An aspartate near the N-terminus, lying by a patch of aromatic and acidic side chains, is the most distinctive residue of this site on a Staphylococcus phage protein. The 90-residue minibinder lays its first strand over that patch and pairs its fourth strand, backbone to backbone, with a strand of the target.

Target sequence: MIDGKYAIYNNETYKVASIHGNEVLLVTEDERAEEQGFIAQTKAHTVHTLYYKRVARDDLEELYELFQEARYEGAIFDYYQDSDGNQYIGTNDKEKANTFGFNRVDDSYYNKIVNDDEIDKIINRNHIE

Starting binder: DPWARYARLFQAFVRALERELGVSAKKNGRRRFAPLYILVRYETPEGSVLVEAGRKGDELRSFYSVFSDSAAFIELVRRLYAEFEEAAAR

The two are predicted to dock like this:
């Protein structure tokens, strides 16, 4: 899933785990980041190791947000995939969901499985700062 | 089922997050659900938070990110996530 906040630091792109004032916590799954001063944090219950580095916001070349949407039958919805690669569009708006024939999957969320030919994918990239 | 247990614990974490931050998916957030994937995102005047969990093959994965001018907001999210991780490790 590509939704989230990202930073360009030393010509590399990293996900951002936190921002507080001038403190930014970068994170990556790429073990090569240890050569760049990232610190590994391995959780006892997971197979994932994440690599973190706390940097100054002023040291970032860029800070931005990505989120995915899709146009479906003239309207914009959330876009996402599950681990099997099934594509979904979704919304928390009950009236919009009823209008487009979505299924309720949670108390506050509705979705519909879609094929590539039914949607136009949109990746929104918004500058932060 | 390891995913079913993991997902239940993660959703309990999400409910705790909503309670402690005073947010809801209807007012402040977006949720994305699939058989093997959960993502929740909240945007509030005090900050934003994104949390996700998924299964790929036999791997259980989770992640969070938080953006705020409030150190207390950031620490609250970190603490709740850590509690989820500890519960999942048992």
């Amino acid at each position: 899933m590509i939704d989230g906040k990202y930073a360009i630091y030393n010509n590399e792109t990293y996900k951002v785990a936190s921002i507080h004032g001038n403190e930014v916590l970068l994170v990556t799954e790429d073990e090569r980041a240890e050569e760049q001063g990232f610190i590994a944090q391995t959780k006892a219950h997971t197979v994932h190791t994440l690599y973190y580095k706390r940097v100054a916001r002023d040291d970032l070349e860029e800070l931005y947000e990505l989120f995915q949407e899709a146009r479906y039958e003239g309207a914009i919805f959330d876009y996402y995939q599950d681990s099997d690669g099934n594509q979904y569009i979704g919304t928390n708006d009950k009236e919009k969901a009823n209008t487009f024939g979505f299924n309720r999957v949670d108390d506050s969320y509705y979705n519909k499985i879609v094929n590539d030919d039914e949607i136009d994918k949109i990746i929104n990239r918004n500058h932060i700062e | 089922d390891p995913w079913a247990r993991y997902a239940r614990l993660f959703q309990a974490f999400v409910r705790a997050l909503e309670r402690e931050l005073g947010v809801s998916a209807k007012k402040n957030g977006r949720r994305r659900f699939a058989p093997l994937y959960i993502l929740v995102r909240y945007e509030t005047p005090e900050g934003s938070v994104l949390v996700e969990a998924g299964r790929k093959g036999d791997e259980l994965r989770s992640f969070y990110s938080v953006f705020s001018d409030s150190a207390a907001f950031i620490e609250l999210v970190r603490r709740l996530y850590a509690e989820f991780e500890e519960a999942a490790a048992r």

The interfaces are computer models, and the effects on binding are predicted from them, with nothing measured. Each mutant is compared with the parent sequence, the best design so far, and its mutation is kept only if it ranks higher.

The mutation p.Arg32Lys changes a first-strand arginine that forms a salt bridge with target Asp3 and rests against Asp78, Tyr80 and Tyr109. The mutant ranks higher and becomes the parent sequence. Lysine keeps the bridge, trades target Tyr109 for Phe67 and hydrogen-bonds to the backbone of Gln68 and Tyr79, while binder Arg30 gains a bridge to target Glu69. The compact ammonium group probably fits among these backbone carbonyls better than a broad guanidinium.

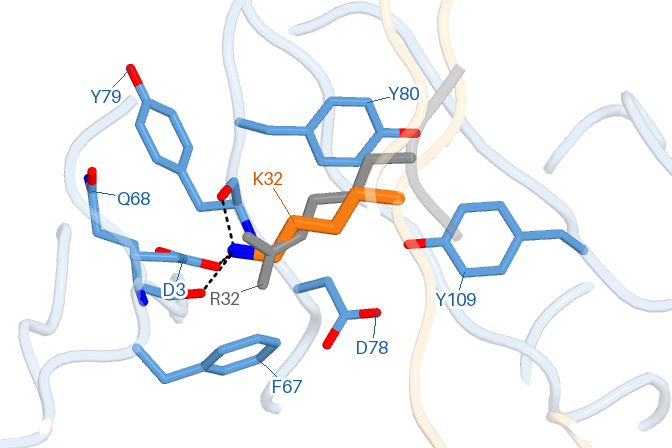
The p.Arg32Lys site, with the old side chain gray, the new one orange and target residues blue, including Asp3, Gln68, Asp78 and Tyr79. The close-ups each come from a single predicted structure, whose polar contacts are dashed; the description keeps to bonds found in a majority of the models.

In the fourth strand, p.Phe67Ala removes a binder ring that contacts target Lys5, Ile19 and Ile128. This mutant ranks far higher and is carried forward. Alanine still meets Lys5 and Ile19, and binder Ser65 gains a hydrogen bond to the backbone of target Val16. Less bulk may let the paired strands settle together.

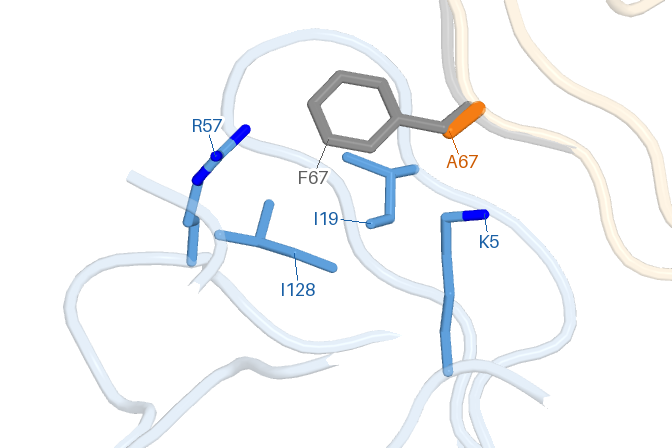
Binder p.Phe67Ala with target Lys5, Ile19, Arg57 and Ile128.

Along the same strand, p.Phe63His replaces a ring lying on target Lys15, Ala17 and Val27. It ranks lower. Histidine only grazes target Glu29, and the hydrogen bond from binder Ser65 disappears. A smaller, polar ring seems a poor cover for this largely aliphatic surface.

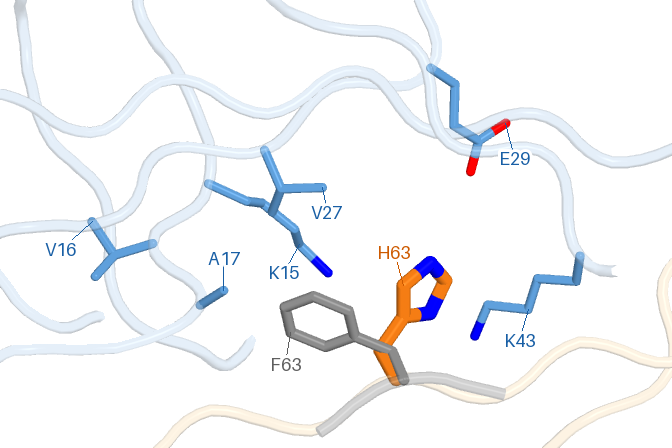
Binder p.Phe63His with target Lys15, Ala17, Val27 and Glu29.

Binder Leu60, also in the fourth strand, has only marginal contact with target Thr46. With p.Leu60Thr, the design ranks far lower, and the model cannot place it reliably on the target. The contacts do not explain this, though the leucine may support the binder's own fold.

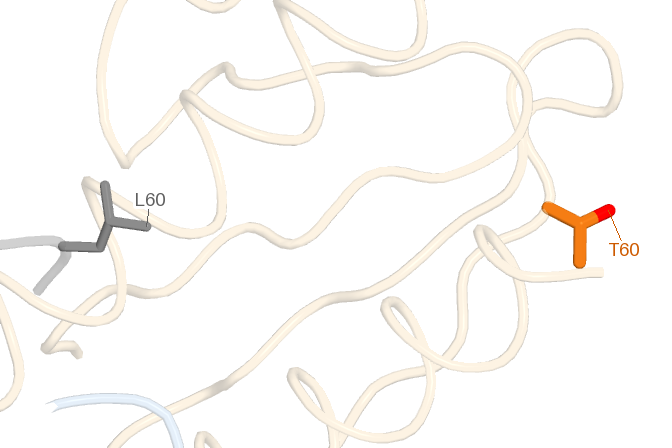
The p.Leu60Thr mutant laid onto the parent's pose, with no target residue near enough to draw.

The second-strand mutation p.Arg41His alters an arginine that bridges to target Glu65 and leans on target Phe67. The ranking hardly moves. Histidine hydrogen-bonds to Glu65, which may make up for the lost ion pair.

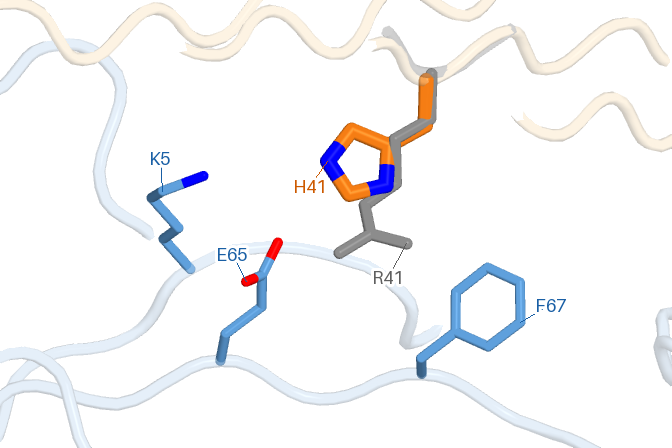
Binder p.Arg41His with target Lys5, Glu65 and Phe67.

In the third strand, p.Glu52Pro replaces a glutamate that just brushes target Asp3 and Lys15. The mutant ranks far below the parent sequence, and no dependable arrangement of the complex emerges. Proline lacks an amide hydrogen and restricts the backbone, so a disrupted binder sheet is the likely cause.

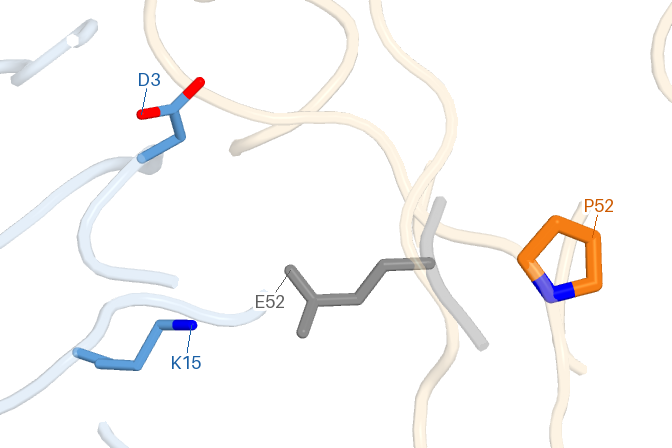
The p.Glu52Pro mutant laid onto the parent's pose, with target Asp3 and Lys15.

With p.Tyr64Ser, the fourth strand loses a tyrosine that scarcely reaches target Ala17. The two designs rank about equally. Serine makes the same faint contact, suggesting that the ring adds little to the interface.

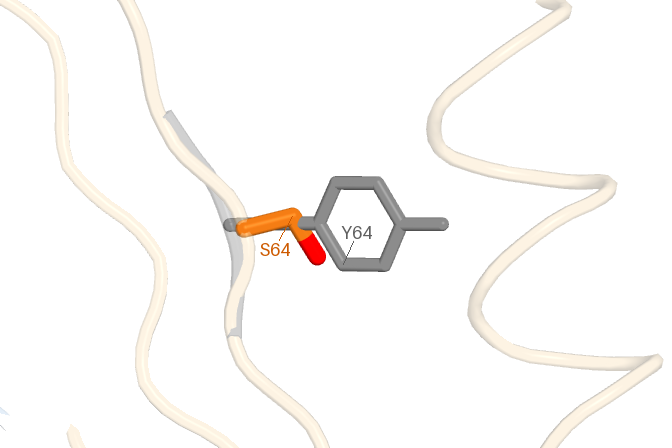
Binder p.Tyr64Ser, with no target residue close enough to show.

The mutation p.Lys32Arg restores the starting residue where lysine bridges to target Asp3 and bonds to the backbone of Gln68 and Tyr79. It ranks lower. Arginine pairs with both Asp3 and Asp78 of the target but gives up the backbone hydrogen bonds and the contact with target Phe67. An extra salt bridge apparently does not repay the loss of lysine's fit.

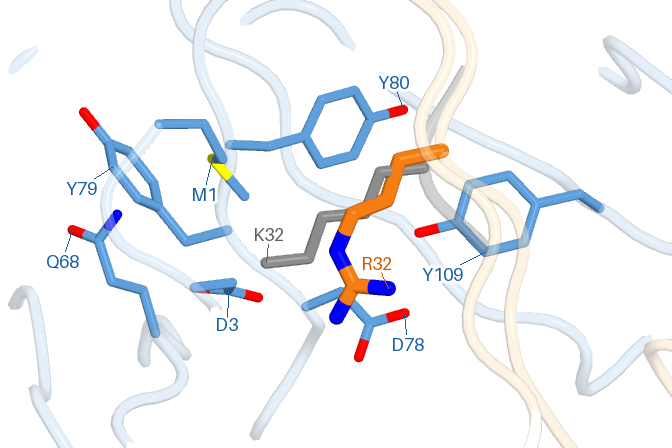
Binder p.Lys32Arg with target Asp3, Gln68, Asp78, Tyr79 and Tyr80.

Binder Arg61, in the fourth strand, forms a salt bridge with target Glu29 and lies against His48. Making p.Arg61Phe leaves the rank essentially unchanged. Phenylalanine finds no lasting contact with the target, so the arginine's interactions appear dispensable.

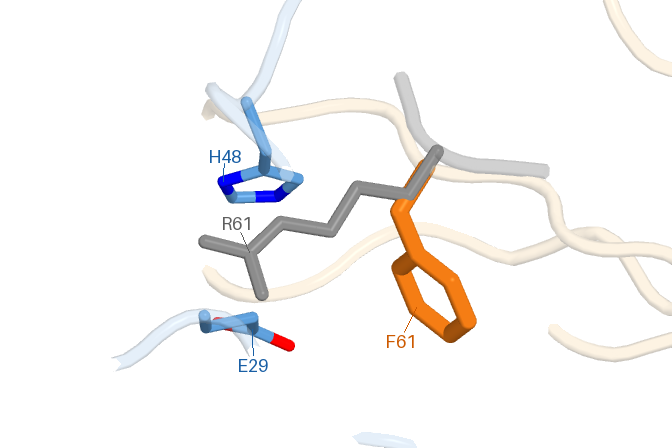
Binder p.Arg61Phe with target Glu29 and His48.

The loop mutation p.Ala25Thr enlarges a residue at the very edge of contact with target Asn92. The mutant ranks about level with the parent sequence. Threonine engages Asn92 no more closely, as one would expect of a peripheral position.

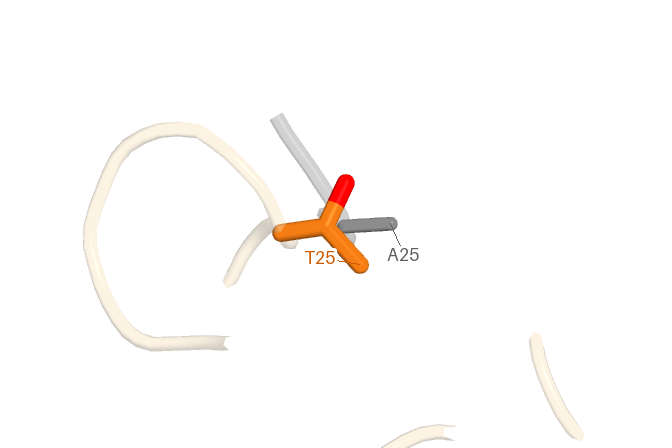
Binder p.Ala25Thr, with no target residue within drawing range.

Back in the fourth strand, p.Arg61Tyr replaces the arginine that meets target Glu29 and His48. There is no appreciable change in rank. Tyrosine only skims target Thr46 and His48, again suggesting that this salt bridge contributes little.

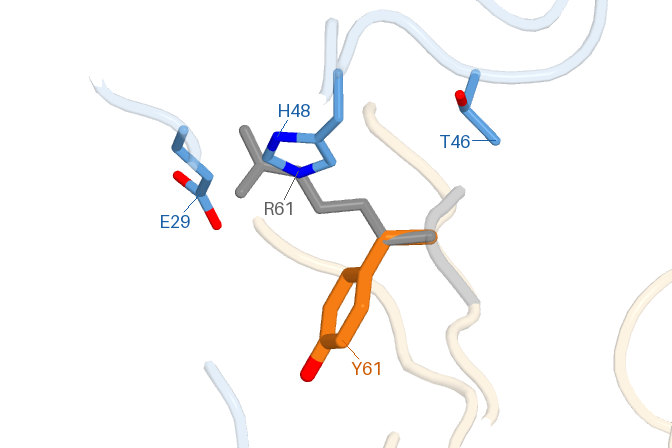
Binder p.Arg61Tyr with target Glu29, Thr46 and His48.

The mutation p.Lys32Glu reverses the charge of the lysine lodged among target Asp3, Phe67, Asp78 and Tyr80. This mutant ranks far lower. Glutamate still touches Tyr80, but it loses the salt bridge and backbone hydrogen bonds and sits close to both aspartates. Charge repulsion probably compounds those losses.

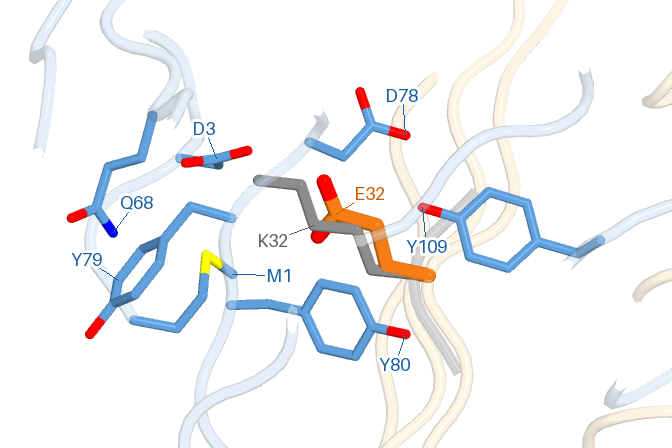
Binder p.Lys32Glu with target Asp3, Asp78 and Tyr80.

In the second helix, p.Ala71Thr changes an alanine in glancing contact with target His20. The rank stays about the same. Threonine rests against His20 and hydrogen-bonds to it, while the backbone of binder Asp69 loses its bond to that residue. The gain and loss may cancel.

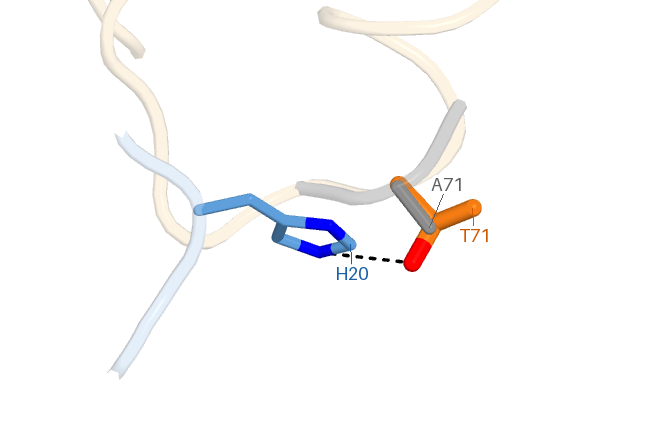
Binder p.Ala71Thr with target His20.

With p.Leu60Glu, a charge replaces the leucine that hardly meets target Thr46. The design ranks far lower and has no reliable modelled position on the target. Threonine and glutamate are both more polar than leucine and fare alike, which suggests a hydrophobic role within the binder, although the interface contacts cannot confirm it.

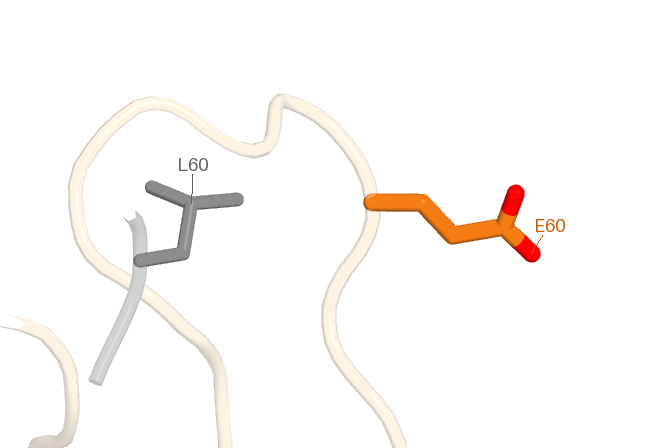
The p.Leu60Glu mutant laid onto the parent's pose, with no target residue near enough to draw.

The mutation p.Val66Trp enlarges a residue whose backbone pairs with target Ala17 and Ile19 and which lies against Ser18. It ranks roughly alongside the parent sequence. Tryptophan preserves these contacts and reaches target His20, while binder Ser65 loses its hydrogen bond and binder Asp69 switches from target His20 to Gly21. The strand pairing probably matters more here than side-chain size.

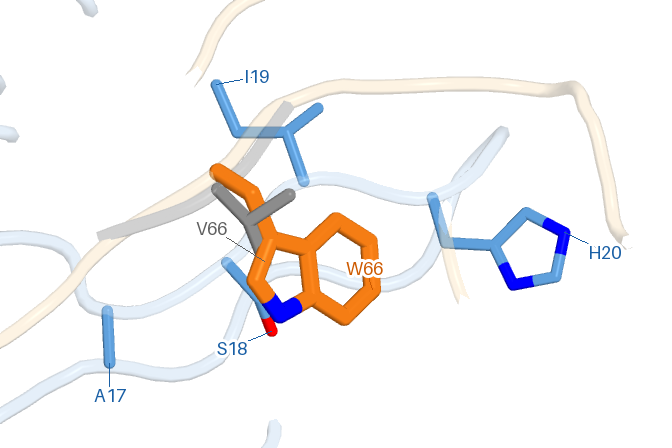
Binder p.Val66Trp with target Ala17, Ser18, Ile19 and His20.

In the second strand, p.Tyr37Ala removes a ring resting on target Met1. The ranking is much as before. Alanine is almost out of reach of Met1, but binder Lys32 and Leu39 now contact it, perhaps compensating.

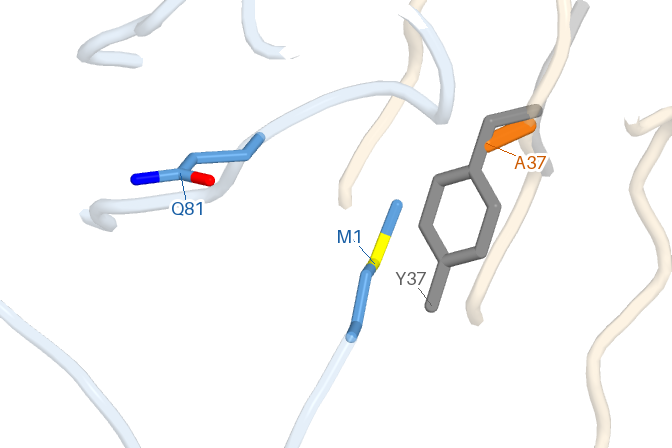
Binder p.Tyr37Ala with target Met1 and Gln81.

The first-strand mutation p.Phe33Ile changes a residue that lies on target Asp106 and Tyr109 and bonds through its backbone to Tyr80 and Asn111. The mutant ranks higher and is kept. Isoleucine retains those bonds and the Tyr109 contact but exchanges Asp106 for target Val105, and binder Arg31 gains a hydrogen bond to target Ser108. Valine is plausibly a better neighbour than a carboxylate for a hydrophobic side chain.

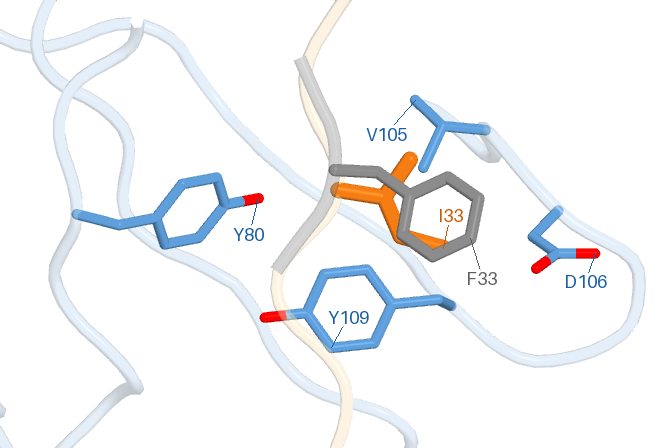
Binder p.Phe33Ile with target Tyr80, Val105, Asp106 and Tyr109.

The best design overall carries p.Arg32Lys + p.Phe33Ile + p.Phe67Ala. It ranks far higher than the start, and its interface is predicted with confidence.

Final binder: DPWARYARLFQAFVRALERELGVSAKKNGRRKIAPLYILVRYETPEGSVLVEAGRKGDELRSFYSVASDSAAFIELVRRLYAEFEEAAAR

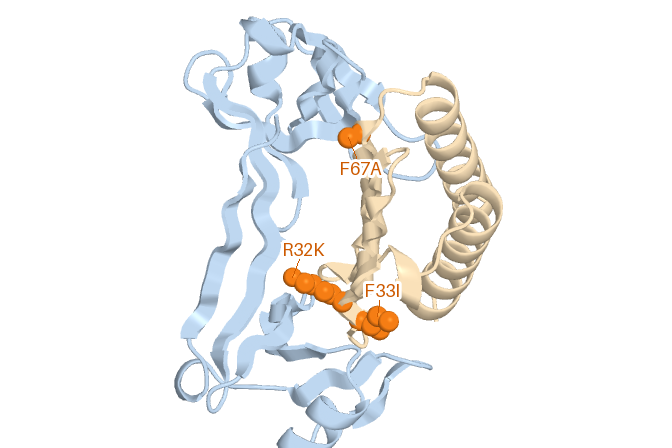
The whole final complex, with the target pale blue, the binder pale orange and side chains that differ from the start as orange spheres.

The predictions favor a binder anchored through its first and fourth strands. In the first, binder position 32 is best as lysine, which pairs with target Asp3 and reaches the nearby backbone. Arginine does less well there, and glutamate far less. Binder Arg30 and Arg31 meet further target carboxylates, though neither is varied, and isoleucine is preferred to phenylalanine at position 33, against target Val105 and Tyr109.

In the fourth strand, the models favor backbone pairing of binder positions 66 and 68 with the target strand at Ala17 and Ile19, a small side chain at binder position 67, and a nonpolar ring at 63 over target Ala17 and Val27. Binder positions 25, 37, 41, 61, 64, 66 and 71 accept the substitutions tried without clear gain. For predicted binding, the things to avoid in the binder are a negative charge at 32, a bulky ring at 67, a polar ring at 63, proline at 52 and polar replacements for Leu60, even though those last two positions make almost no contact with the target in the parent sequence.